Residue replacements in a minibinder for an AraC effector-binding domain

Target, an AraC effector-binding domain-containing protein from the Terrabacteria group: MQKPEILLLDDIQLVGREYRTTLDNDQYFQDIPRFYNDFGANEHYLHIPNRAKPDLAYGVACHFADDESFSFLIGEEVSSVDPEPVEGLVPFVVPGGKYAMFKVGPLDEAQDVRRYIYGTWLPHSHYERREGPDFEVTDVCHNYFSSGVHVIIYIPLQ

Starting binder, 85 residues: QKLLTSKEAAEEMKRLFADGDEDGAVEVARRQFDQFRRELDAVTGDSERSKRDAKRGLISFASQFGKILVVYAKEAKRKRKAAAQ

Here is the predicted structure of the unmutated complex.
């Protein structure tokens, strides 16, 4: 059982590729793997200007609509948003505020941490999830071809 | 069917990719996802917030399998190329 660290974060400016999917029929379960494969295999991260932390990929579920559609944005933190748009890339701000940070570790352990976060910790804690994006940070430059990839999960609180 | 731990599921998916059985690996991932949905249903209340929290959990779980599937497929391909030397 992994205890979260409670943090107060500043806004995080991302630039990334915004993929669209839906909750209908669990389509996102099939789509999100395709999004990660597209982002990595087609090296979309190389087109991000002003990359601040190029070893870290961010994944953000956002822009939920009433028709059950939502976006899954895959991107990186940038030091500034370039005024010239890059085709296929969009800015996104992760809002600052209070977050619970869960250090998940390697991919083969990450399911149990997610079971804990959403099945045990969140339902029984004194914290309530704040409206806004959950996001995850993955160390991608070292380990996409080995099982050593590490993940951190952030849950907005309040 | 027996419930797998996260580690057991990851190891089985890794073996299935190594054997070239990608559909089997995806099926392991689907079973883990369906089991997680059942776990969340047991703790999800009637409030809209509780339901939104559960949806966030399911999306996060699907994202996890997205990364696992990409990593293990790439590992299996790389190992086959090395073995063909």

The site on the target included an aromatic patch around Tyr28, Phe29 and Tyr36, a helical stretch from Leu107 to Gly119 bearing Arg114 and Arg115, and the acidic Asp26, Asp134 and Glu136. The binder met it mainly through its second and third helices. All structures and binding effects here were computed, and none was measured. Each design was built on the best so far, the incumbent.

The first design was R37I/R56W. Binder Arg37 had formed a salt bridge with target Asp26, while Arg56, in the third helix, hydrogen-bonded to the backbone of target Ala61 and Gly132. Against the incumbent, the pair was predicted to leave binding about unchanged, and it was not kept. Ile37 only grazed Asp26, but Trp56 lay against the target's Ala61, Phe64, Arg129 and Gly132 to Asp134. Broad packing may have offset the lost polar bonds.

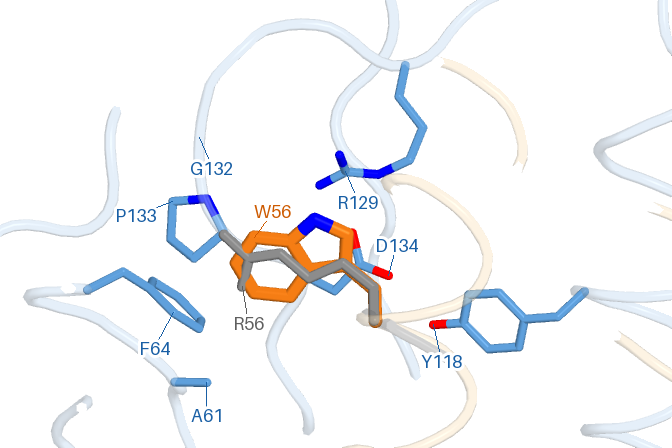
R56W near target Phe64, Arg129 and Asp134, with the old side chain gray, the new one orange and target residues blue. Dashes in these pictures mark polar contacts in a single prediction; the text follows the consensus of the predictions, so the two can differ.

L40Y/R56I changed the same arginine along with second-helix Leu40, which had rested on target Tyr118. The result was a large predicted loss of binding. Tyr40 added a hydrogen bond to the Tyr118 backbone, while Ile56 still touched target Phe64, Arg129 and Asp134. Isoleucine offered neither arginine's hydrogen bonds nor tryptophan's breadth, a possible cause, though the tyrosine could also have contributed.

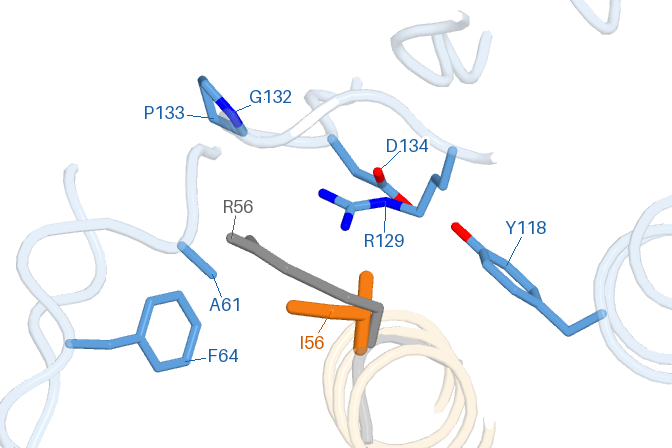
R56I among target Ala61, Phe64, Arg129 and Asp134.

S63N/F65L/G66S altered the middle of the third helix. Ser63 had hydrogen-bonded to target Tyr36 and Glu136, Phe65 had contacted target Phe29 and Gln111, and Gly66 had hardly reached target Pro33. The models indicated that this probably improved binding, and it became the incumbent. Asn63 kept both bonds and also packed against Tyr36, Leu65 retained the phenylalanine's partners, and Ser66 settled against target Ile32, Pro33 and Tyr36. A snugger fit seemed likely, although no replacement could be credited alone.

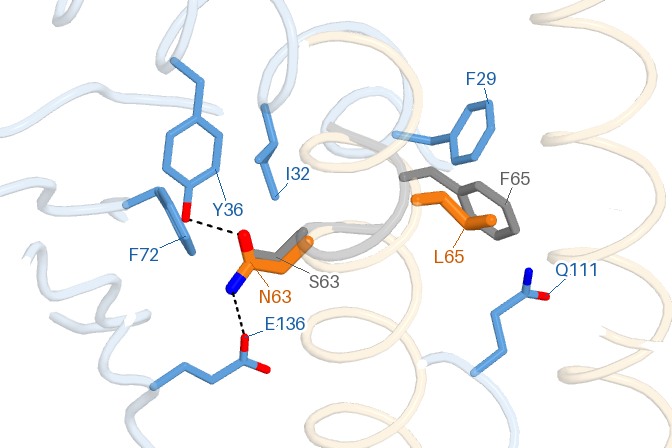
S63N and F65L with target Phe29, Tyr36, Gln111 and Glu136.

D53E/S66E replaced that new serine and binder Asp53, which had leaned on target Arg129. Compared with the incumbent, it was predicted to be a far poorer binder. No reliable bound arrangement emerged, so its contacts could not be read. A long, charged glutamate plausibly did not fit the largely nonpolar space around position 66.

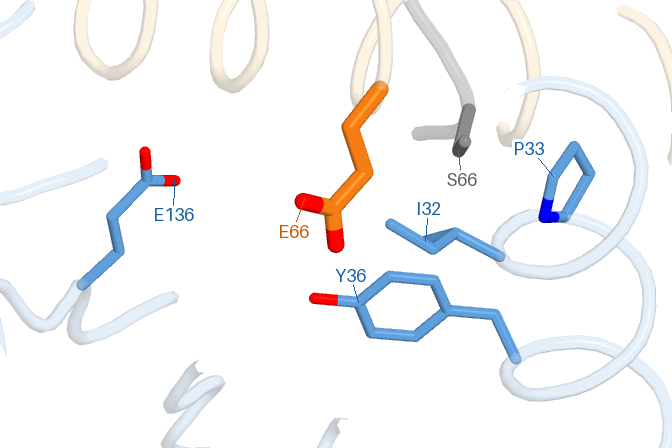
S66E, laid onto the earlier design's pose, beside target Ile32, Pro33 and Tyr36.

In F33H/F36Q/E75L, second-helix Phe33 had covered target Asp26, Tyr28 and Phe29, and Phe36 had lain against target Arg114 and Arg115. Binder Glu75 had just brushed target Phe145. The combination impaired predicted binding. His33 hydrogen-bonded to Tyr28 and Leu75 packed against Phe145, but His33 lost Asp26 and Gln36 lost Arg114. Making both phenylalanines polar may have cost more packing than the additions repaid.

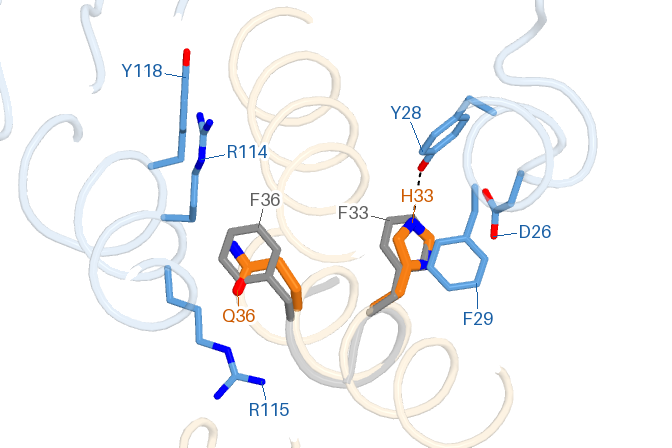
F33H and F36Q with target Tyr28, Phe29, Arg114 and Arg115.

S60R/N63E/E75L combined the same leucine with replacements of binder Ser60, hydrogen-bonded to target Arg114, and Asn63, bonded to target Tyr36 and Glu136. It probably weakened binding, according to the prediction. Arg60 gained a salt bridge with Glu136, but Glu63 traded its bond to that residue for a like-charge approach, and Leu75 found no stable partner. Repulsion between the glutamates was one likely cost.

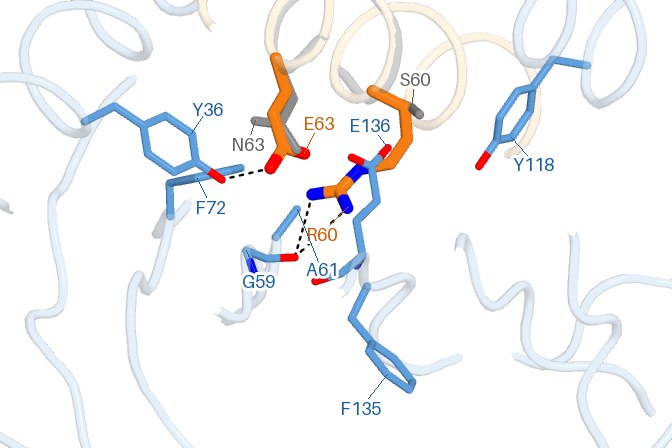
S60R and N63E near target Tyr36, Tyr118 and Glu136.

Next came E39D/I59W/Q64D. Binder Glu39 had paired with target Arg115, Ile59 had nestled among target Leu23, Tyr28, Phe64 and Phe70, and Gln64 had hydrogen-bonded to target Arg114. Against the incumbent, these were predicted to give a poorer binder. The shorter Asp39 lost its partner, and Trp59 touched target Ala61 instead of Phe70. Asp64 formed a salt bridge with Arg114 but sat near target Glu136. Lost reach, extra bulk or repulsion could each have mattered.

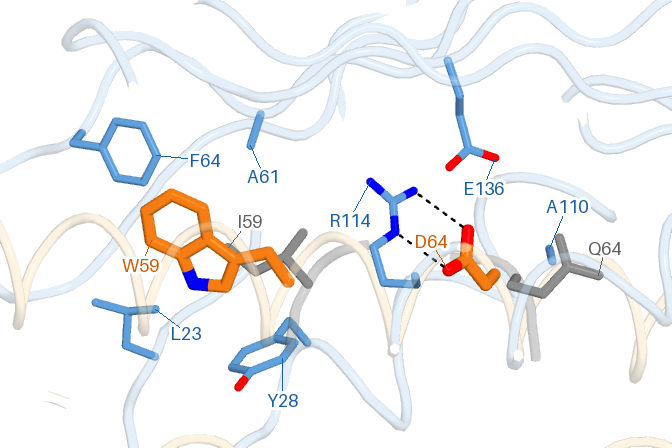
I59W and Q64D with target Leu23, Tyr28, Phe64, Arg114 and Glu136.

A9M/R30M/R37K replaced first-helix Ala9, which had skimmed target Gln111, and both second-helix arginines that formed salt bridges with target Asp26 in the incumbent. Predicted binding fell sharply. Met9 added little and Lys37 kept its bridge, while Met30 retained only the contact with target Phe29. The missing charge at position 30 was a suspect, though binder Arg56 also lost its bonds to the target backbone.

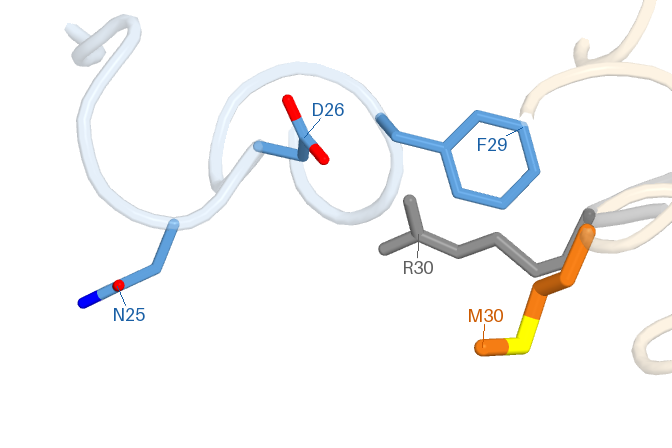
R30M beside target Asn25, Asp26 and Phe29.

R56N/L69F/V70E returned to binder Arg56 and those backbone bonds. Farther along the helix, Leu69 had lacked a consistent partner and Val70 had touched target Pro33. Binding was probably weaker, the models suggested. Asn56 reached only target Asp134, Phe69 took over Pro33, and Glu70 scarcely met target Tyr144. As with isoleucine, the smaller side chain at 56 may have left too much of its site unfilled.

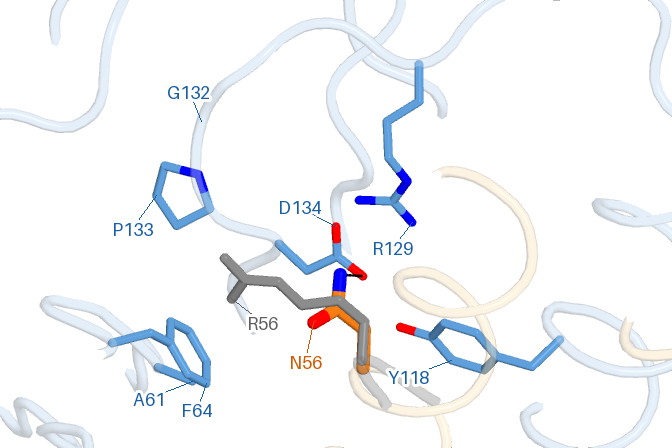
R56N among target Phe64, Arg129, Gly132 and Asp134.

F36H/Q64A changed two binder neighbours of target Arg114: Phe36, which had packed against it and Arg115, and Gln64, which had hydrogen-bonded to it. Predicted binding stayed about level with the incumbent, which was retained. His36 touched only Arg115, and Ala64 still rested on Arg114. The glutamine's bond therefore appeared dispensable, unless opposing effects had cancelled.

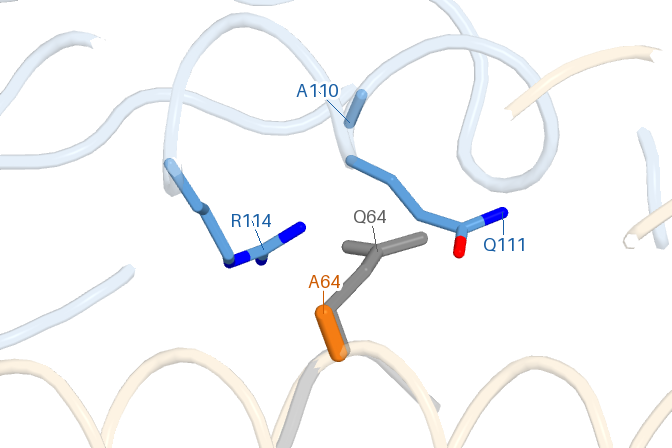
Q64A beside target Ala110, Gln111 and Arg114.

In V26A/S66V, second-helix Val26 had only edged target Phe29, whereas Ser66 had fitted against target Ile32, Pro33 and Tyr36. The pair greatly impaired predicted binding. Ala26 held no lasting contact, and Val66 lost Tyr36 while picking up target Tyr28 and Phe29. Binder Phe33 and Phe36 also lost partners. Together with the glutamate result, this suggested that position 66 had little room beyond a serine.

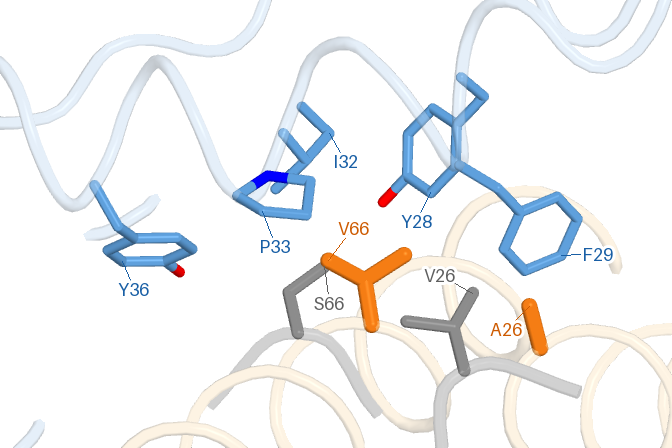
S66V and V26A with target Tyr28, Phe29, Ile32, Pro33 and Tyr36.

V26I/A29G changed two second-helix residues that had each lightly touched target Phe29. It probably reduced binding in the model. Ile26 drifted out of regular contact and Gly29 remained marginal, so the contacts explained little. Glycine's tendency to destabilize helices was a possible cause.

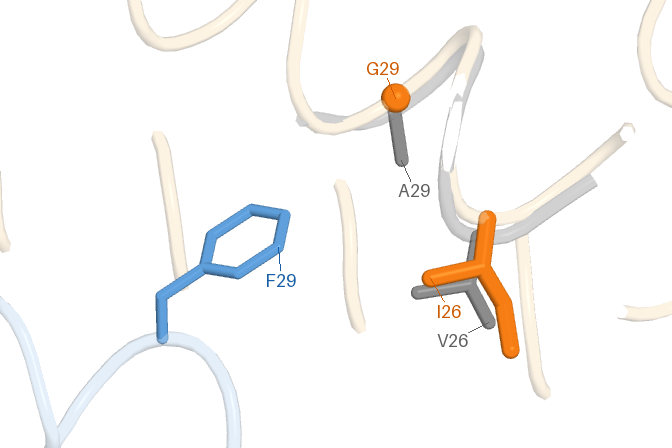
A29G and V26I near target Phe29.

R30L/E39Q/R49N neutralized three binder charges. Arg30 had paired with target Asp26, Glu39 with target Arg115, and third-helix Arg49 had lain against target Glu128. Against the incumbent, it was predicted to be a much poorer binder. Leu30 kept only target Phe29, Gln39 hydrogen-bonded to the Arg115 backbone, and Asn49 lost its hold. Lost charge complementarity was the likely reason. Both designs lacking Arg30 had suffered heavily, although neither isolated it.

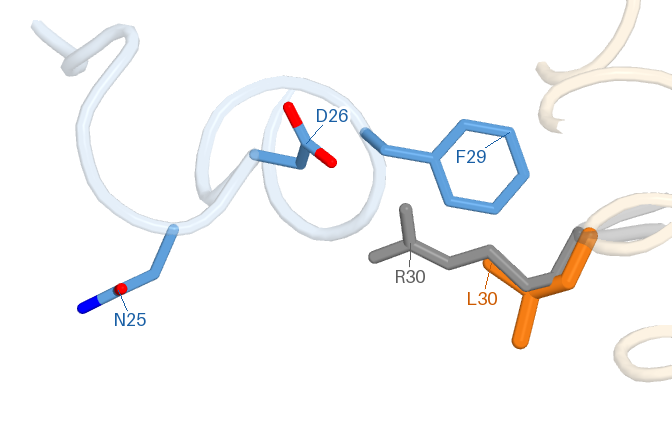
R30L beside target Asn25, Asp26 and Phe29.

F61M/Q64A again removed binder Gln64's bond to target Arg114, now alongside third-helix Phe61, which had pressed against target Gln111, Arg114 and Arg115. The pair improved predicted binding and became the incumbent. Met61 kept Gln111 and Arg115, and Ala64 rested on Arg114. With no contacts gained, the reason was unclear, but slimmer side chains may have eased crowding. Q64A had been roughly neutral beside F36H, which hinted at a role for the methionine without establishing it.

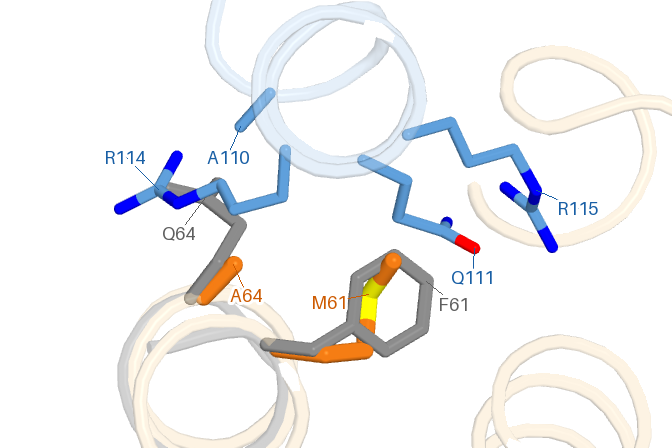
F61M and Q64A with target Ala110, Gln111, Arg114 and Arg115.

A18L/T44L/A64V replaced first-helix Ala18 and loop Thr44, neither in regular contact with the target, and Ala64, which had touched target Arg114. It probably made little difference to predicted binding and was not kept. Leu18 stayed out of contact, Leu44 reached target Pro123, and Val64 added target Ala110 and Gln111. The extra packing brought no evident benefit.

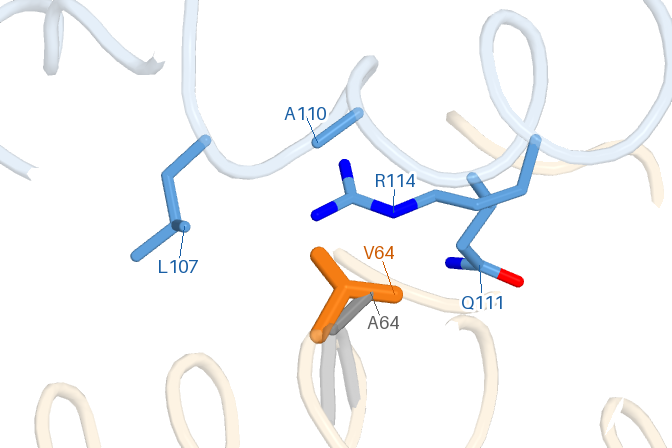
A64V among target Leu107, Ala110, Gln111 and Arg114.

The best design carried F61M/S63N/Q64A/F65L/G66S. It was predicted to bind better than the start, with a confidently modelled interface.

Final binder: QKLLTSKEAAEEMKRLFADGDEDGAVEVARRQFDQFRRELDAVTGDSERSKRDAKRGLISMANALSKILVVYAKEAKRKRKAAAQ

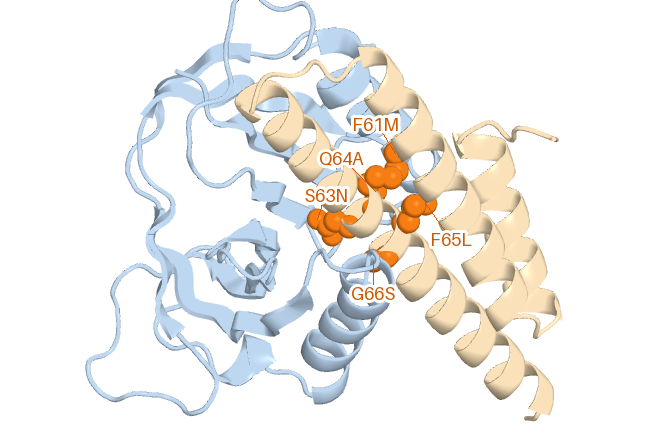
The final complex, with the target pale blue, the binder pale orange and side chains that differ from the start as orange spheres.

The predictions favored a closely fitted third helix, with the caution that every design combined several replacements. There the binder did best with Ile59 in the target's hydrophobic pocket, small polar Ser60 by target Arg114, and neutral Asn63 bonding to target Tyr36 and Glu136. They favored moderate nonpolar side chains at binder positions 61 and 65, alanine or valine at 64, and a small serine at 66. Position 56 appeared to need a large side chain, arginine or tryptophan.

On the second helix, the predictions favored Phe33 against target Tyr28 and Phe29, a ring at 36 and Glu39 against target Arg115, and Arg30 facing target Asp26. They argued against larger residues at binder position 66, smaller ones at 56, acids close to target Glu136, glycine at 29, and removing the charges at 30 and 39.